# Mutating a minibinder against the toxin RelE

The target was the addiction module toxin RelE from the Bacteroidota/Chlorobiota group, or possibly one domain of it: MKFSLIKIEQFSGERSTFYTIQLEDGVVLFDEFLEENSKIYEKELKNITQRIRSMANQTGAQEHFFRQKEGKPGDGVCALYDQPKSKLRLYCIRYGNAIVILGGGGRKTTRTLQEDPKLDKENKLMRELSQKITVRVKAGEIDFSVDELEFIGNLEFYD

The starting design was a 65-residue minibinder: HEELDELPTLMIDYQVAVLTVIEQIPDEDDGEKKARLRRRVDEILEQMAAARARDAEVRAELARQ

The predicted pose of the binder on its target:
């Protein structure tokens, strides 16, 4: 799988840095999520955006702002949401409290993730991307800056 | 192709812009301000879709070479 990590400078700050992913076909993962959800979930996206700015500039990307997935041992994939009962899920990958990678997601229409084919697919994609990034980090091919706020190294991934 | 190098940045700028406008939409009833900001959201979403469509056109053209 070929993809790139791209820094979102305007959402990044002194406490956390935000990235997104461009796939080989040119898709930037956050685009589809915004197109599908900005009208229907306006209030939720307002709250999520305020949360992103707070994490970037004030709090860091603390674990309690994210919902952890149930199931097999974690691979760093979690979901950002505005409140516990919200139906909107934005999948993310966290590295400590300093780095968040924003992916896709959508509206959860079922009681479990596995019963929602779209969200299940989005989640599996993020888990695959997380694994590929983590392999490079553990191998020392990608490192963290001294303040842990940025990735250092080659952010273009090849099969 | 230089356009393909610039399109991810442009698409990210639109993502930030749409969310920045959404943040400004008031929670309370202010119909004219709310309506104006919602039209701005729609405009930005159209610009995002156009950028994505242009990216797809450029990639299709390169694949034919």

The site on RelE combined hydrophobic residues, including Ile6, Phe11, Phe30 and Leu34, with charged ones, including Asp31, Glu35, Glu42, Lys46 and Arg53. The binder met it with two helices and the loop between them. All structures and changes in binding described here were predicted, not measured. Each mutant was made from, and compared with, the current lead, meaning the best design so far.

## Ile22→Glu

Ile22→Glu, in the binder's first helix, was predicted to impair binding severely. Isoleucine had rested against target Ser38, Glu42, Leu45 and Lys46, and the mutant could not be placed reliably. A carboxylate probably suited neither the hydrophobic Leu45 nor the like-charged Glu42.

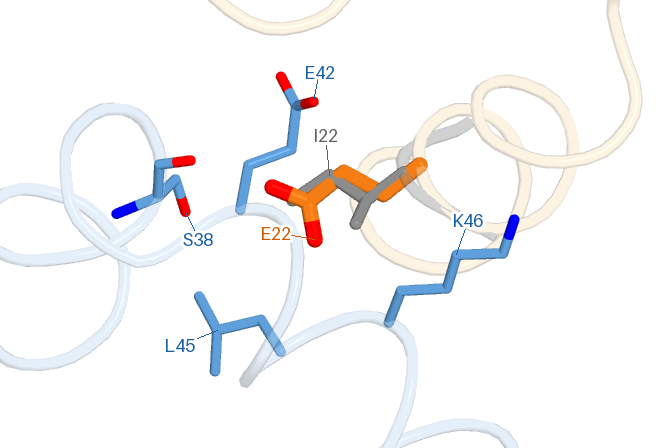
Ile22→Glu is overlaid on the earlier pose, with the old side chain gray, the new one orange, and target Ser38, Glu42, Leu45 and Lys46 blue. The close-ups each come from a single predicted structure, whose polar contacts are dashed; the description keeps to bonds found in a majority of the models.

## Ile25→Lys

The loop mutant Ile25→Lys came out far behind in the prediction. Isoleucine had touched target Glu42 while its backbone hydrogen-bonded to target Lys46. No dependable arrangement emerged for the mutant, so repulsion between the two lysines was only a possible cause.

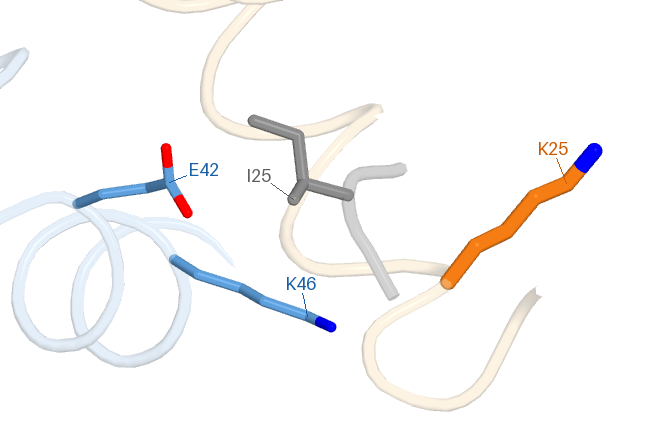
Ile25→Lys is superimposed on the earlier pose beside target Glu42 and Lys46.

## Ile12→Leu

Ile12→Leu, in the first helix, gave a poorer predicted binder. Leucine kept the contacts with target Ile6 and Ile8 but lost the one with Thr20. Since leucine and isoleucine differ only in branching, this patch seemed sensitive to shape.

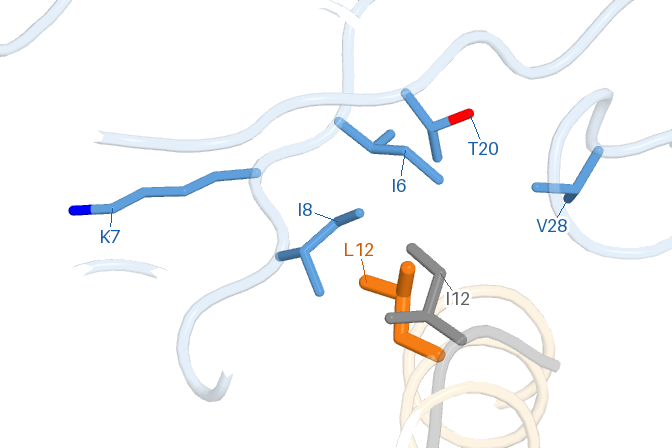
Ile12→Leu is shown with target Ile6, Ile8 and Thr20.

## Val41→Tyr

In the second helix, Val41→Tyr was predicted to be very harmful. Valine had only grazed target Ser38, and with tyrosine the binder's placement became uncertain. The large ring may have crowded the interface or disturbed the binder's own helices.

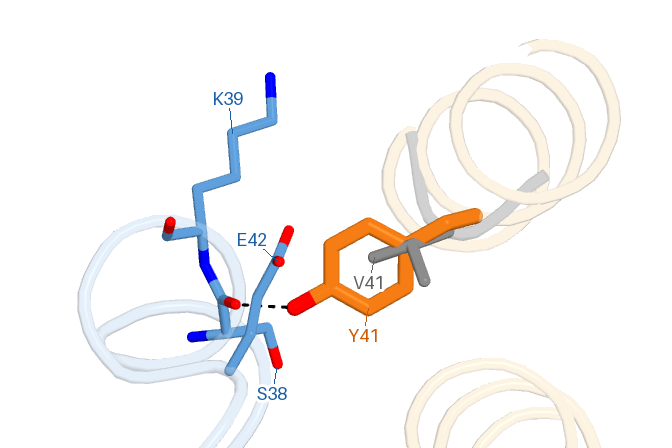
Val41→Tyr appears near target Ser38, Lys39 and Glu42.

## Asp27→Glu

Asp27→Glu, in the loop, left predicted binding about the same. Aspartate had formed salt bridges with target Lys43 and Lys46, whereas glutamate kept only the latter. Binder Pro26 gained packing as the first helix lost some, perhaps an even trade. The current lead retained aspartate.

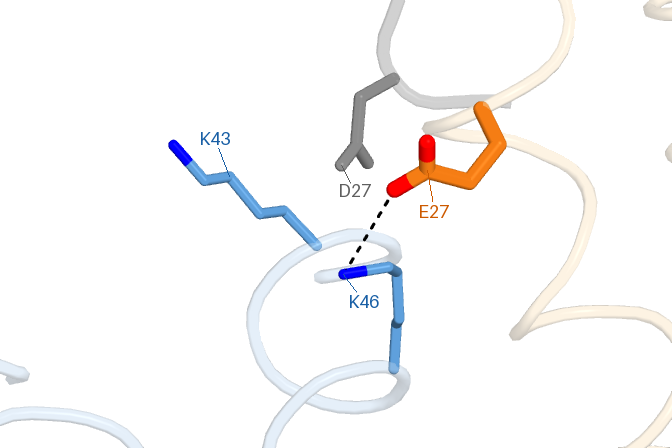
Asp27→Glu is shown with target Lys43 and Lys46.

## Leu19→Ala

Leu19→Ala made a much poorer predicted binder. From the first helix, leucine had nestled among target Phe11, Phe30, Leu34 and Thr49. The mutant had no convincing bound model, plausibly because a methyl group could not fill this largely hydrophobic patch.

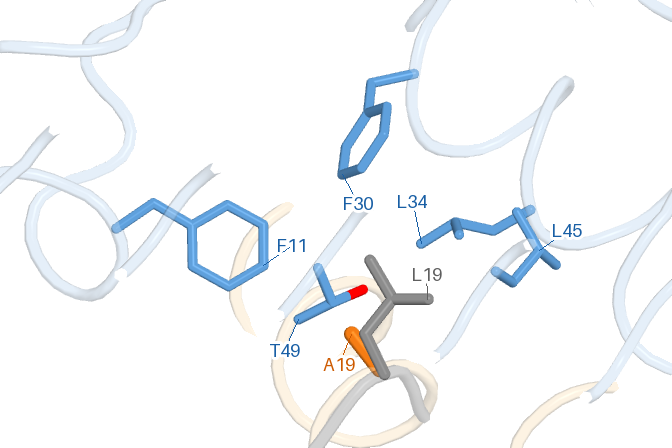
Leu19→Ala appears among target Phe11, Phe30, Leu34 and Thr49.

## Pro8→Leu

Pro8→Leu, early in the first helix, was predicted to improve binding. Proline had touched target Gln22. Leucine kept that contact and also reached target Ile6, although binder Ile12 lost touch with target Thr20. Added hydrophobic packing probably helped, as might leucine's greater helix propensity. This mutant became the current lead.

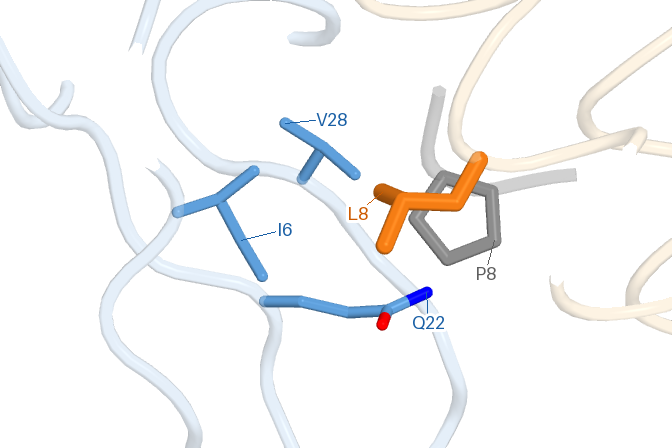
Pro8→Leu is shown with target Ile6, Gln22 and Val28.

## Glu23→Lys

The charge reversal Glu23→Lys was predicted to impair binding greatly. Glutamate, late in the first helix, had lain against target Thr49 and formed a salt bridge with Arg53. The mutant's position was unresolved, but lysine presumably turned that attraction into repulsion.

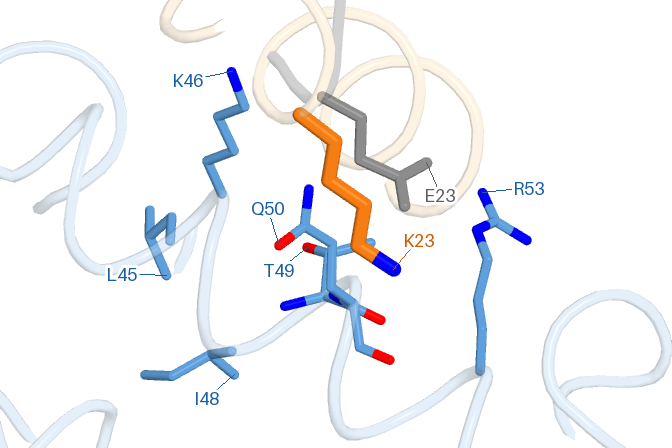
Glu23→Lys is overlaid on the earlier pose near target Thr49, Gln50 and Arg53.

## Met11→Lys

Met11→Lys, in the first helix, fell far behind in the prediction. Methionine had leaned on target Val28, and the mutant yielded no trustworthy complex. Lysine may have given up hydrophobic packing without gaining suitable polar contacts, though no reliable structure could confirm this.

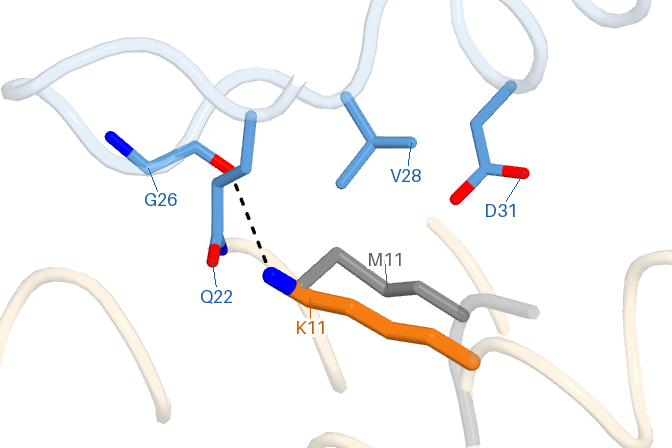
Met11→Lys appears with target Gly26, Val28 and Asp31.

## Met48→Arg

Met48→Arg, in the second helix, was predicted to be highly harmful. Methionine had lain across target Asp31, Leu34 and Glu35. Despite those nearby acids, the mutant could not be positioned with confidence, suggesting that covering Leu34 mattered more than complementing charge.

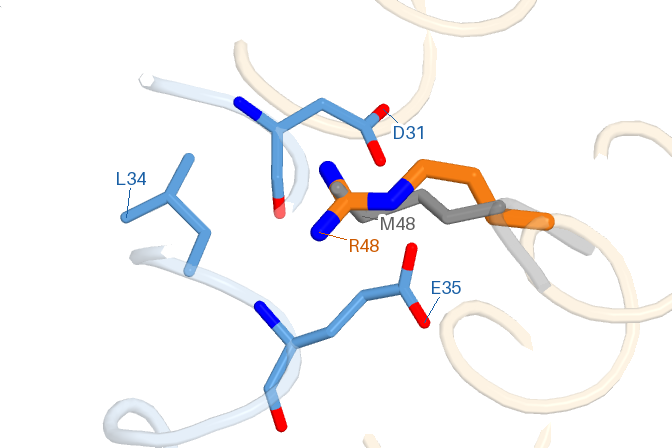
Met48→Arg is superimposed on the earlier pose beside target Asp31, Leu34 and Glu35.

## Met48→Trp

Met48→Trp came out behind in the prediction. Tryptophan hydrogen-bonded to target Asp31 and still touched Glu35, but no longer met Leu34. Binder Ile12 and Leu45 also lost packing. The rigid ring apparently could not settle where flexible methionine had.

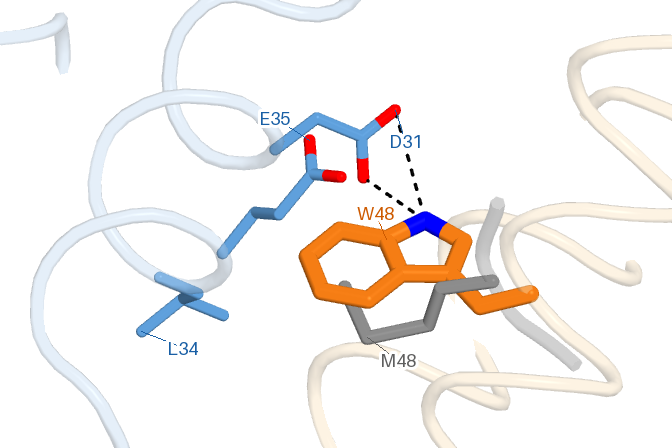
Met48→Trp is shown with target Asp31, Leu34 and Glu35.

## Arg52→Leu

With Arg52→Leu in the second helix, the design was a far poorer predicted binder. Arginine had formed a salt bridge with target Glu35, which leucine could not supply. That loss was a likely cause, although the mutant's binding geometry remained uncertain.

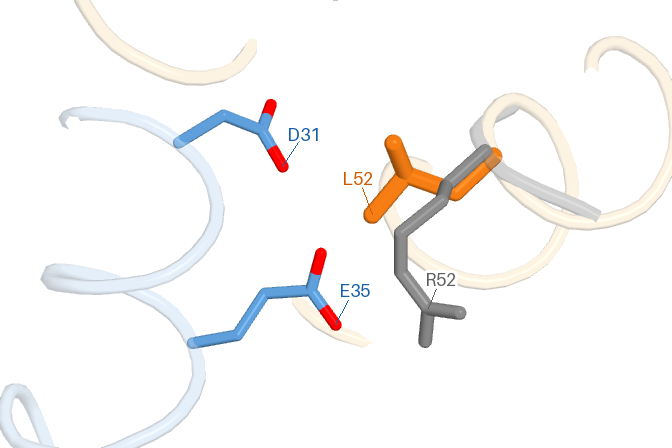
Arg52→Leu is overlaid on the earlier pose near target Asp31 and Glu35.

## Met11→Arg

Met11→Arg was predicted to be helpful. Arginine preserved the packing against target Val28 while adding a salt bridge to Asp31 and a hydrogen bond to the Gly26 backbone. Binder Ile12 and Gln15 both gained contact with target Thr20, though Gln15 lost its packing against target Asp31.

Given the lysine result, charge alone could not explain the gain. Arginine's longer reach and broad guanidinium group probably let it engage these partners together. The current lead now carried Leu8 and Arg11.

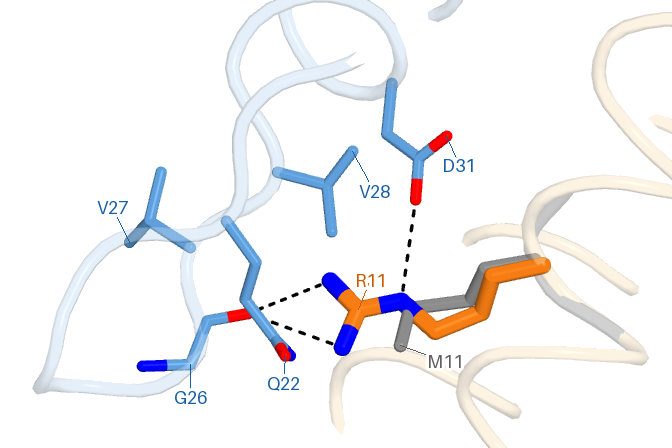
Met11→Arg appears with target Gly26, Val28 and Asp31.

## Asp42→Asn

Asp42→Asn, in the second helix, was predicted to be harmless but offered no gain. The salt bridge with target Lys39 dwindled to a glancing contact. That pair seemed to contribute little, as is common when water competes for the charges. The mutation was not kept.

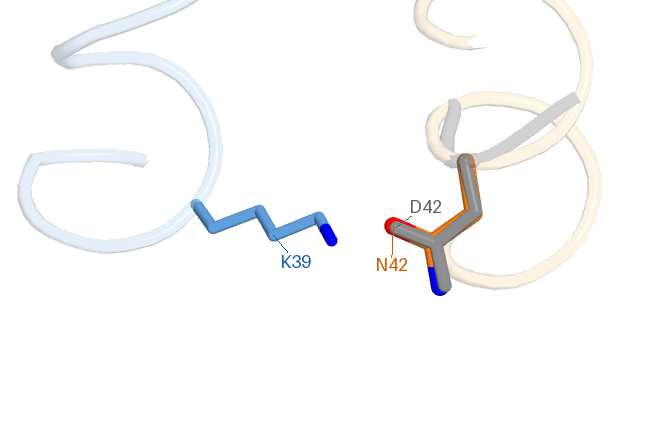
Asp42→Asn is shown beside target Lys39.

## Leu45→Ala

Leu45→Ala, in the binder's second helix, was predicted to impair binding. Leucine had rested on target Ser38 and Lys39, whereas alanine made no lasting contact, and several contacts elsewhere shifted. Nonpolar bulk appeared useful even against polar residues.

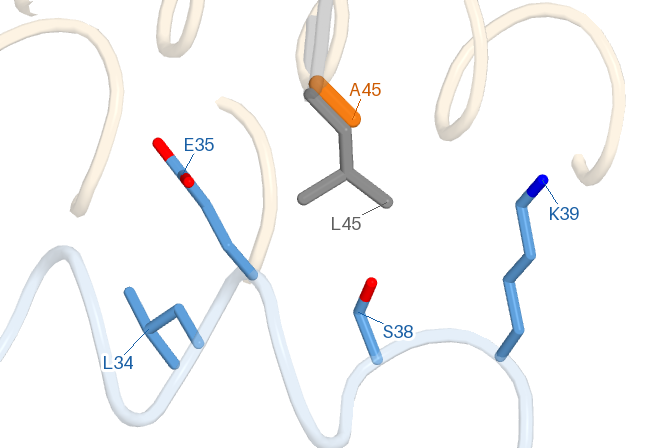
Leu45→Ala appears with target Leu34, Glu35, Ser38 and Lys39.

## Arg11→Phe

Arg11→Phe produced a poorer predicted binder. Phenylalanine still touched target Val28 but lost the bonds to Gly26 and Asp31. This supported the inference that arginine's advantage came from combining packing with polar contacts.

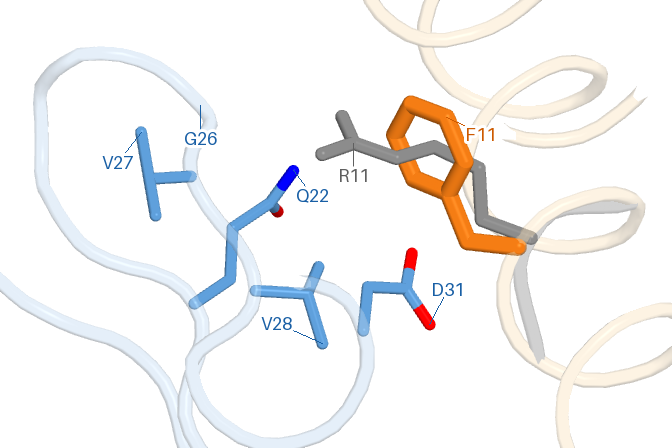
Arg11→Phe is shown with target Gly26, Val28 and Asp31.

## Ala49→Gln

Ala49→Gln, in the second helix, came out roughly level in the prediction. Alanine had only brushed target Glu35, and the longer glutamine settled against it. The extra contact apparently added little, and the current lead kept alanine.

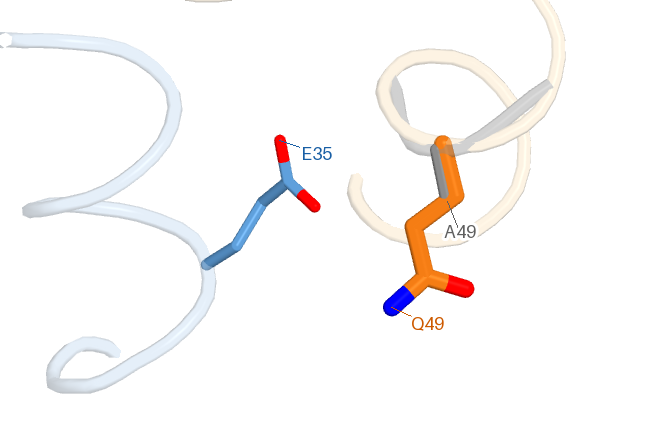
Ala49→Gln appears beside target Glu35.

## Met48→Arg alongside Arg11

Made in the current lead carrying Arg11, Met48→Arg came out far behind in the prediction. The new arginine formed salt bridges with target Asp31 and Glu35 but lost contact with Leu34, as tryptophan had. The first helix also lost contacts with target Val28 and Thr20. The added charge pairs apparently could not repay the lost packing, and methionine stayed.

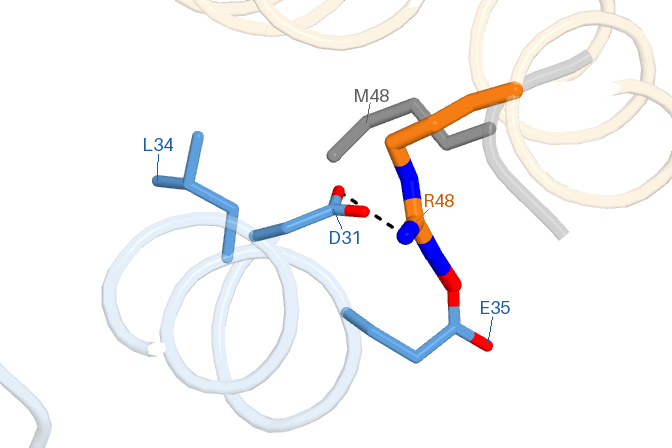
Met48→Arg is shown with target Asp31, Leu34 and Glu35.

## The design with Pro8→Leu and Met11→Arg

The best design overall carried Pro8→Leu and Met11→Arg. It was a far better predicted binder than the starting design, and its interface was modelled with confidence.

Its sequence was: HEELDELLTLRIDYQVAVLTVIEQIPDEDDGEKKARLRRRVDEILEQMAAARARDAEVRAELARQ

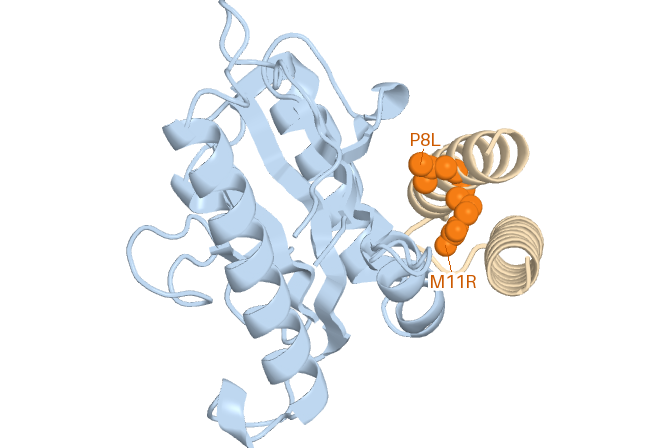
The whole complex is shown with the target pale blue, the binder pale orange, and the side chains introduced by Pro8→Leu and Met11→Arg as orange spheres.

## What RelE wanted from a binder

The predictions favored well-fitted hydrophobic side chains along the first helix and into the loop. Binder Leu8 and Ile12 met target Ile6, binder Leu19 lay among target Phe11, Phe30 and Leu34, and binder Ile22 and Ile25 sat by target Glu42 and Lys46. On the second helix, the favored residues were flexible Met48 over target Leu34 and bulky Leu45 against target Ser38 and Lys39.

Among the charges, the predictions favored binder Arg11 with target Asp31, binder Glu23 with target Arg53, and binder Arg52 with target Glu35. Binder positions 27, 42 and 49 each tolerated the one mutation tried there.

The predictions argued against shrinking binder Leu19 or Leu45, changing the branching at position 12, adding large rings at 11, 41 or 48, and giving up those three salt bridges. They also disfavored glutamate at 22, lysine at 11 or 25, and arginine at 48. A nearby opposite charge on the target was not enough: the one new charge predicted to help came with the existing packing at its position intact.